The target is a GyrI-like small molecule binding domain-containing protein from Methanosarcina.

Target sequence, which may be one domain of the protein: MRAMPAARVVSVIYRGPYPGVEAVYNRVFSYLEENNLETFGPSRELYFSDPAEVPEEELTTETQIQVRER

Starting nanobody (VHH) sequence: QVQLQESGGGLVQPGGSLRLSCSASGSVSNIDEMGWYRQALGKQRELVANIDSDGRINYIDSVKGRFTISRDNAKNMVYLQMNSLKPEDTAVYFCNALVISRGRSIIFDNYWGQGTQVTVSS

Predicted starting complex, target first:
């Protein structure tokens, strides 16, 4: 049985209203390119706050993106 | 935690100038990048300019030659000098700080100010 390298995860913590999300992800993808990383497989989103219950500026989400070296 | 406070917005005529300032407080030693984003009414928030801790600067094409970002790392301040303002520059401008933590995983953590309105009237 051979050992498989552990997949690396990039966690993106977004704070604020959803219309700002794209700009945050553009910076994440630039970071991946700069570091010879690429995404693979599905991402996972975690919501720490409910938009119906908190002001937009307090919203917090986490997206977990699997990455690997090129 | 990082807290950001913007100032310097206002109403100006086309061709005018404004200088935006942003102070950072809290856990400021960990900030990798600071920058300015803007959000016009009914639009998504877009990057305007950013500057990293090494002094590397990026601008969107529509502001190149008109806007200048600078950073005072000792004071944890970032500035945006906006010259030759146009009505299309009308937006709420947000200061942003990015913290990138590296360990078993890589964590991107973003902080925003409250925003400052810039209005360029025709």
């Amino acid at each position: 049985m051979r050992a498989m390298p552990a997949a690396r995860v990039v966690s993106v913590i977004y704070r604020g209203p959803y219309p700002g999300v794209e700009a945050v992800y553009n910076r994440v993808f630039s970071y991946l390119e700069e570091n010879n990383l690429e995404t693979f497989g599905p991402s996972r989103e975690l919501y720490f706050s409910d938009p119906a219950e908190v002001p937009e500026e307090e919203l917090t989400t986490e997206t977990q993106i699997q990455v690997r070296e090129r | 935690q990082v807290q950001l406070q913007e100032s310097g917005g206002g109403l100006v005529q086309p061709g005018g100038s404004l200088r935006l300032s942003c102070s950072a407080s809290g856990s400021v030693s960990n900030i990798d990048e600071m920058g300015w984003y803007r959000q016009a009414l009914g639009k998504q928030r877009e990057l305007v300019a950013n500057i990293d801790s090494d002094g590397r600067i990026n601008y969107i094409d529509s502001v190149k030659g008109r806007f200048t970002i600078s950073r005072d790392n000792a004071k944890n301040m970032v500035y945006l000098q906006m010259n030759s303002l146009k009505p299309e520059d009308t937006a709420v401008y947000f200061c942003n700080a990015l913290v990138i933590s590296r360990g078993r995983s890589i964590i991107f953590d973003n902080y925003w100010g409250q925003g400052t309105q810039v209005t360029v009237s025709s």

All structures and effects on binding described here were predicted by a model, not measured in a laboratory.

The first candidate made the change Tyr111→His in the nanobody's CDR3 loop (numbering is sequential along each chain). Predicted binding was essentially unchanged. Tyrosine had rested against the target's Arg15, while the smaller histidine only grazed it, which suggests that this contact contributed little. The starting design remained the baseline, the best design so far.

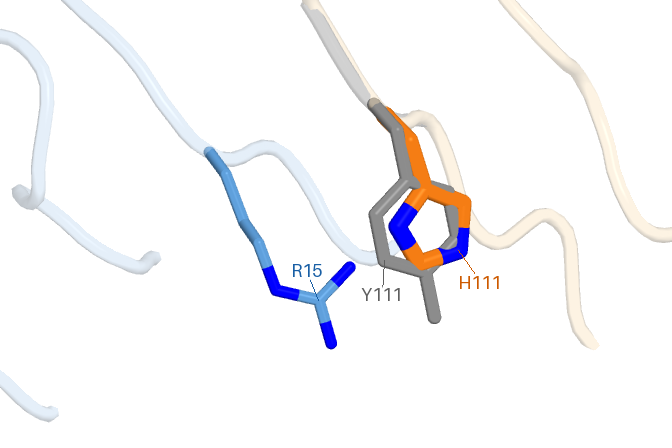
Tyr111→His beside target Arg15, with the old side chain in gray, the new one in orange and the target in blue. These views use one predicted model apiece and draw its polar contacts as dashes; the discussion ignores those that don't recur across predictions.

Phe108→Val, also in CDR3, came out behind in the prediction. Phenylalanine had nestled among Val10 and Val12 on a target strand and Val28 and Tyr31 on a target helix, while its backbone hydrogen-bonded to the strand's Ser11 and Ile13. With valine, the model could not place the nanobody reliably. Valine is hydrophobic too, but probably too short to fill the space between strand and helix. Phe108 stayed.

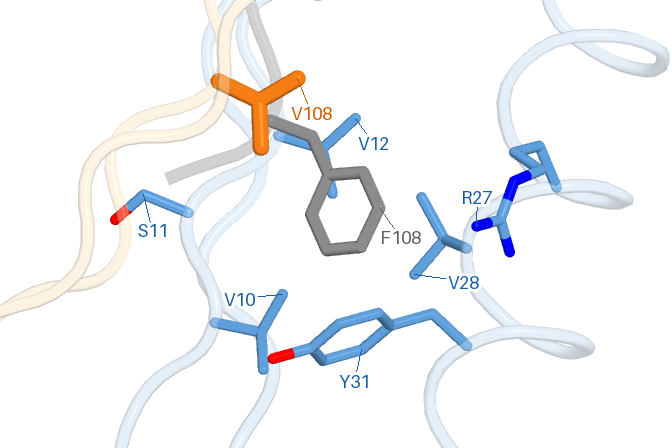
Phe108→Val laid onto the baseline pose, among target Val10, Val12, Val28 and Tyr31.

The CDR3 change Ile100→Val was predicted to strengthen binding greatly. Both side chains lay against target Tyr31, so the local contact does not explain the gain. The differences appeared elsewhere. The salt bridge to target Arg27 passed from the nanobody's Glu33 to its Asp32. In the framework, Tyr37 moved from target Ala23 to Gly20, and Arg45 shifted its packing from target Gly20 to Pro17. Removing a methyl group may have let the whole nanobody settle a little differently. This candidate became the baseline.

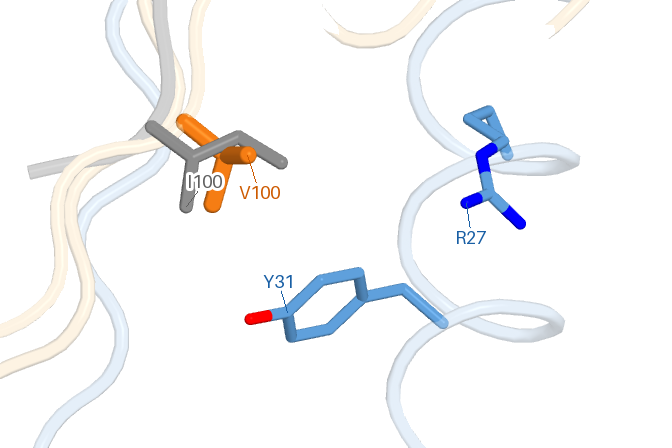
Ile100→Val near target Arg27 and Tyr31.

With Ile106→Leu in CDR3, predicted binding was sharply reduced. Isoleucine had contacted target Val10 and Tyr31, and its backbone had paired with that of target Val9 and Ser11. The leucine candidate yielded no dependable binding arrangement. The two residues are equal in size and similarly hydrophobic but branch at different carbons, so this site appeared sensitive to shape. The change was dropped.

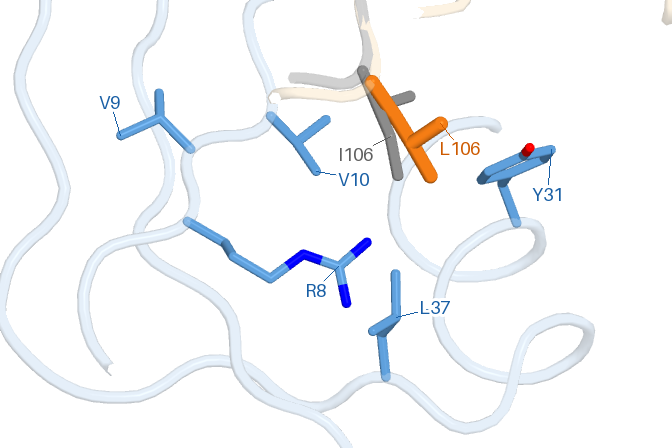
Ile106→Leu with target Arg8, Val9, Val10 and Tyr31.

Next came Phe108→Asp, which was predicted to impair binding severely. The nanobody adopted a different pose, and the ring's contacts with target Val10, Val12, Val28 and Tyr31 all disappeared. At this position only backbone hydrogen bonding to target Ser11 survived. Aspartate, like valine, lacks the ring's bulk, and its charge is probably costly to bury against a hydrophobic patch. The baseline kept its phenylalanine.

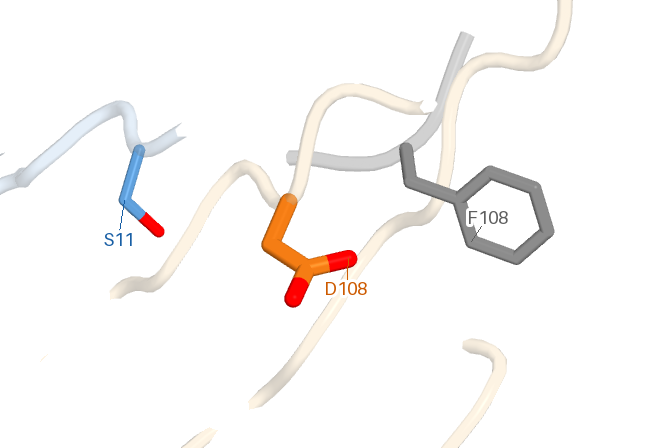
Phe108→Asp beside target Ser11, with the baseline nanobody laid onto the candidate's pose.

One position along, Asp109→Gln came out ahead in the prediction. Aspartate had leaned on target Ile13 and formed a salt bridge with target Arg15. Glutamine kept the Ile13 contact but gave up the salt bridge, and the nanobody's Asn110 stopped packing against Arg15. Those losses do not account for an improvement. One possibility is that glutamine, which takes a strand conformation more readily than aspartate, suited a stretch of CDR3 running alongside a target strand. Gln109 joined Val100 in the baseline.

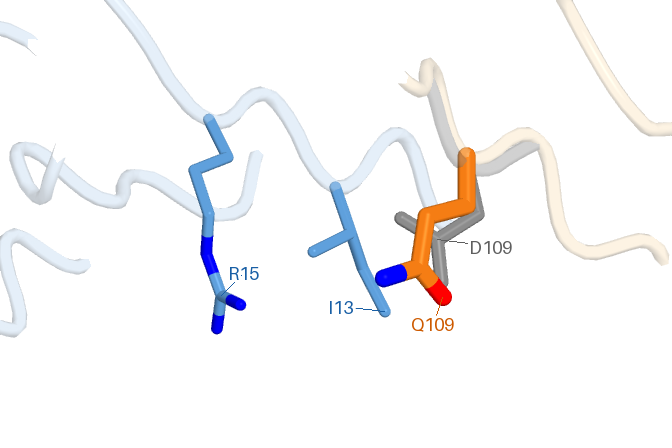
Asp109→Gln next to target Ile13 and Arg15.

The predicted effect of Ile107→Val, in the same stretch, was neutral. Isoleucine had only brushed target Ser11 and Ile13, and valine sat more closely against both. Each is a beta-branched residue well suited to strands, which may have mattered more here than the closeness of the contact. Ile107 was retained.

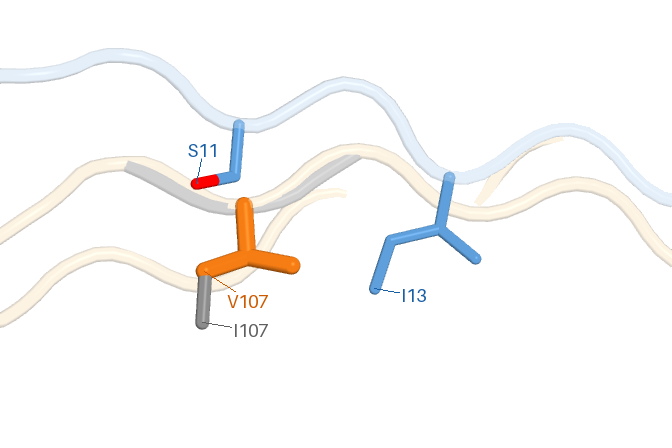
Ile107→Val alongside target Ser11 and Ile13.

Ile106→Pro was predicted to improve binding. Proline preserved the contacts with target Val10 and Tyr31 and the backbone pairing with target Ser11. It no longer touched target Arg8 and, having no backbone NH to donate, lost the hydrogen bond to target Val9.

The surroundings adjusted as well. The nanobody's Arg45 gained contact with target Pro19, and its Arg104 made a backbone hydrogen bond to target Arg8, though this brought their positive charges close. Like-charge pairings vanished between nanobody Asp54 and target Glu34, and between nanobody Arg56 and target Arg27. The nanobody's Val100 also drew away from target Tyr31. Proline's ring restricts the backbone and may have held the loop in a shape that fitted the site. The change was carried into the baseline.

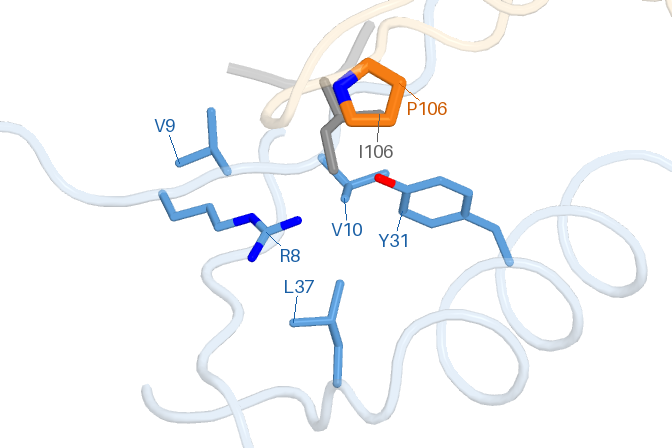
Ile106→Pro with target Arg8, Val9, Val10 and Tyr31.

Arg104→Tyr, in CDR3, left predicted binding about where it was. Tyrosine still lay against target Arg8 and hydrogen-bonded to it through the backbone, now without opposing its charge. Meanwhile, the nanobody's Arg102 came close to target Arg27. One repulsion may have replaced another, or neither mattered much. The baseline kept Arg104.

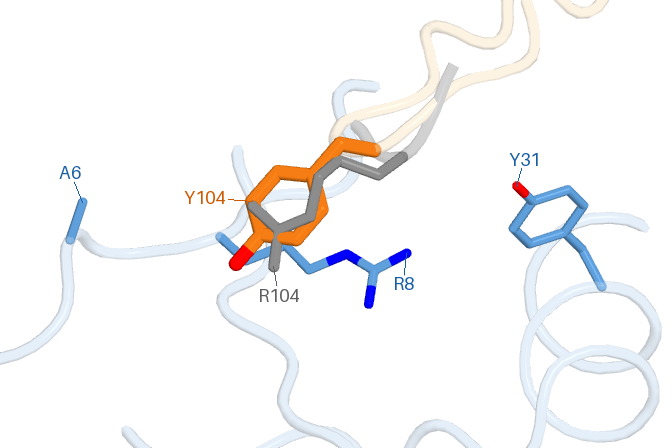
Arg104→Tyr near target Ala6, Arg8 and Tyr31.

Near the start of CDR3, Leu98→Phe came out far behind in the prediction. Leucine and phenylalanine both pressed against Val24 and Arg27 on the target helix, so the contacts alone offer no explanation. A larger, rigid ring plausibly fitted this surface less well than leucine's compact side chain. The change was set aside.

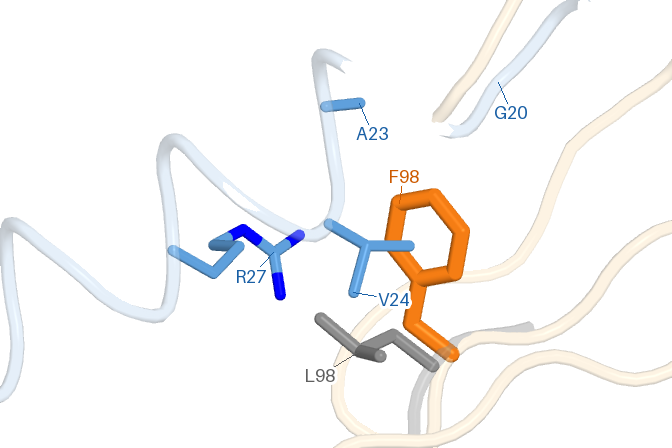
Leu98→Phe facing target Gly20, Ala23, Val24 and Arg27.

The charge reversal Arg104→Asp came out level in the prediction. Aspartate maintained the packing and the backbone hydrogen bond with target Arg8 and removed the like-charge pairing, but formed no salt bridge. With positive, aromatic and negative side chains all faring alike, position 104 seemed to contribute mainly through its backbone. The baseline did not change.

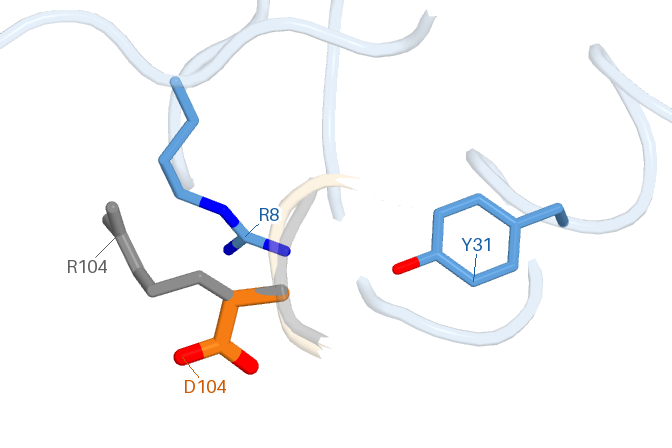
Arg104→Asp near target Arg8 and Tyr31.

In CDR1, Asn30→Ser had no appreciable predicted effect. Neither residue made lasting contact with the target, so exchanging one small polar side chain for another presumably left the interface alone. Asn30 stayed.

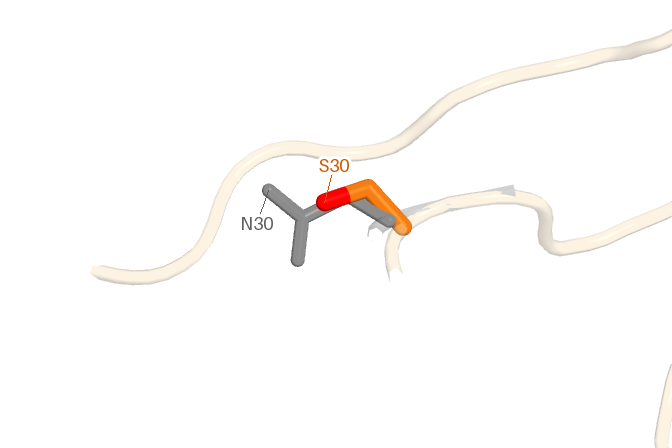
Asn30→Ser, with no target residue near enough to draw.

Predicted binding was unchanged by Ile57→Thr in CDR2. This position did not consistently touch the target before or after the change, which likely explains why a more polar side chain made little difference. The change was not carried forward.

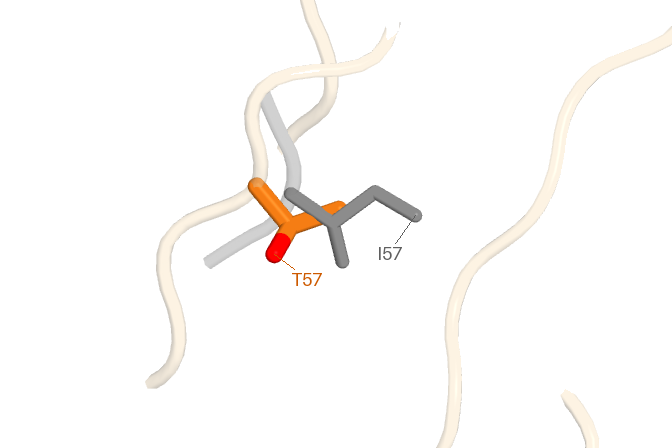
Ile57→Thr, with no target residue within drawing range.

Pro106→Leu was predicted to weaken binding. Leucine held on to target Val10 and the backbone pairing with target Ser11, but lost touch with target Tyr31. Packing was also lost between the nanobody's Asp32, Tyr37 and Arg45 and the target's Arg27, Gly20 and Pro19, respectively. Nanobody Asp52 gained contact and a salt bridge with Arg27, while approaching the similarly charged target Glu34. Leucine had now trailed both isoleucine and proline, perhaps because it constrains the backbone less than either. Pro106 remained.

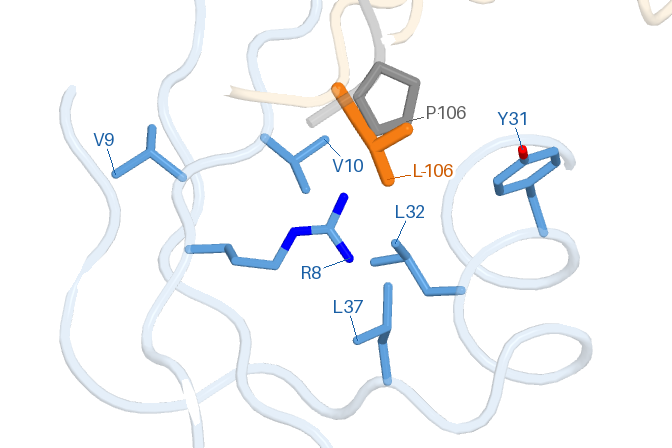
Pro106→Leu among target Val9, Val10, Tyr31, Leu32 and Leu37.

For Leu98→Trp, the predicted effect was strongly negative. Leucine had sat against target Val24 and Arg27. Tryptophan kept Val24, left Arg27 and reached across to Val12 and Tyr14 on the target strand. The nanobody's Asp32, Tyr37 and Arg45 again lost their packing against target Arg27, Gly20 and Pro19. Taken with the phenylalanine result, this suggests that aromatic bulk at position 98 interfered with the fit, even when it reached new target residues. Leu98 was kept.

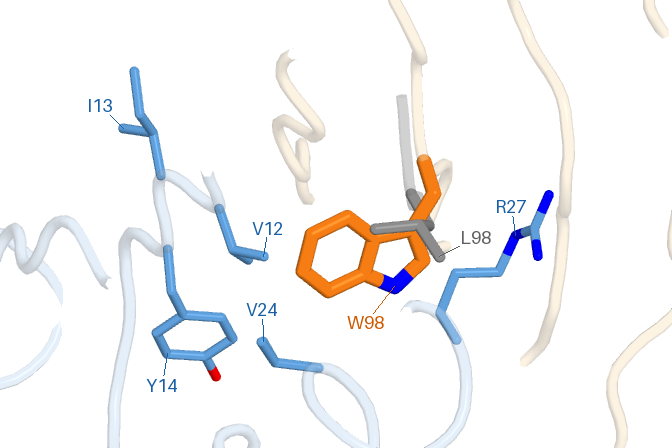
Leu98→Trp with target Val12, Tyr14, Val24 and Arg27.

Tyr111→Phe was predicted neither to strengthen nor to weaken binding. Phenylalanine rested against target Arg15 as tyrosine had, so the hydroxyl group appeared dispensable. Histidine had been tolerated too, pointing to a position with little preference among these rings. The baseline stayed as it was.

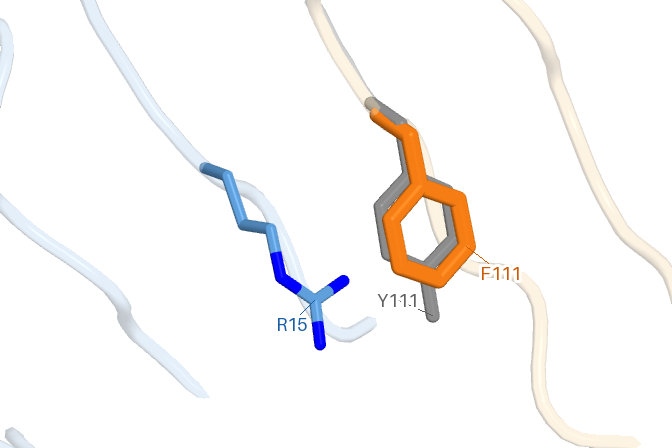
Tyr111→Phe beside target Arg15.

The best design overall carried Ile100→Val/Ile106→Pro/Asp109→Gln. It came out far ahead of the starting nanobody in the prediction, and its interface was modelled with confidence.

Final sequence: QVQLQESGGGLVQPGGSLRLSCSASGSVSNIDEMGWYRQALGKQRELVANIDSDGRINYIDSVKGRFTISRDNAKNMVYLQMNSLKPEDTAVYFCNALVVSRGRSPIFQNYWGQGTQVTVSS

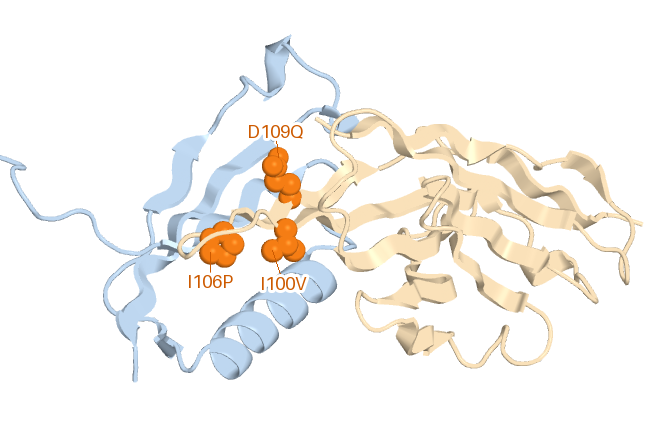
The whole final complex, with the target in pale blue, the nanobody in pale orange and the side chains that differ from the start as orange spheres.

For this target, the predictions favored a CDR3 that runs along the strand from Val9 to Arg15 and covers the hydrophobic surface between that strand and the neighboring helix. In the final model, nanobody Pro106, Phe108 and Asn110 paired their backbones with the target strand at Ser11 and Ile13, and the Phe108 ring lay among target Val10, Val12, Arg27, Val28 and Tyr31. Around this core, nanobody Leu98 met the helix, Asp32 formed a salt bridge with target Arg27, and the framework residues Tyr37, Arg45 and Trp112 engaged the target from Arg15 to Gly20.

The preferred nanobody side chains were a large aromatic ring at 108, a compact leucine at 98, valine over isoleucine at 100, a rigid proline at 106 and glutamine over aspartate at 109, even at the cost of a salt bridge. Positions 30, 57, 104, 107 and 111 accepted the changes tried without a predicted gain. The predictions argued against a small or charged residue at 108, aromatic bulk at 98 and leucine at 106.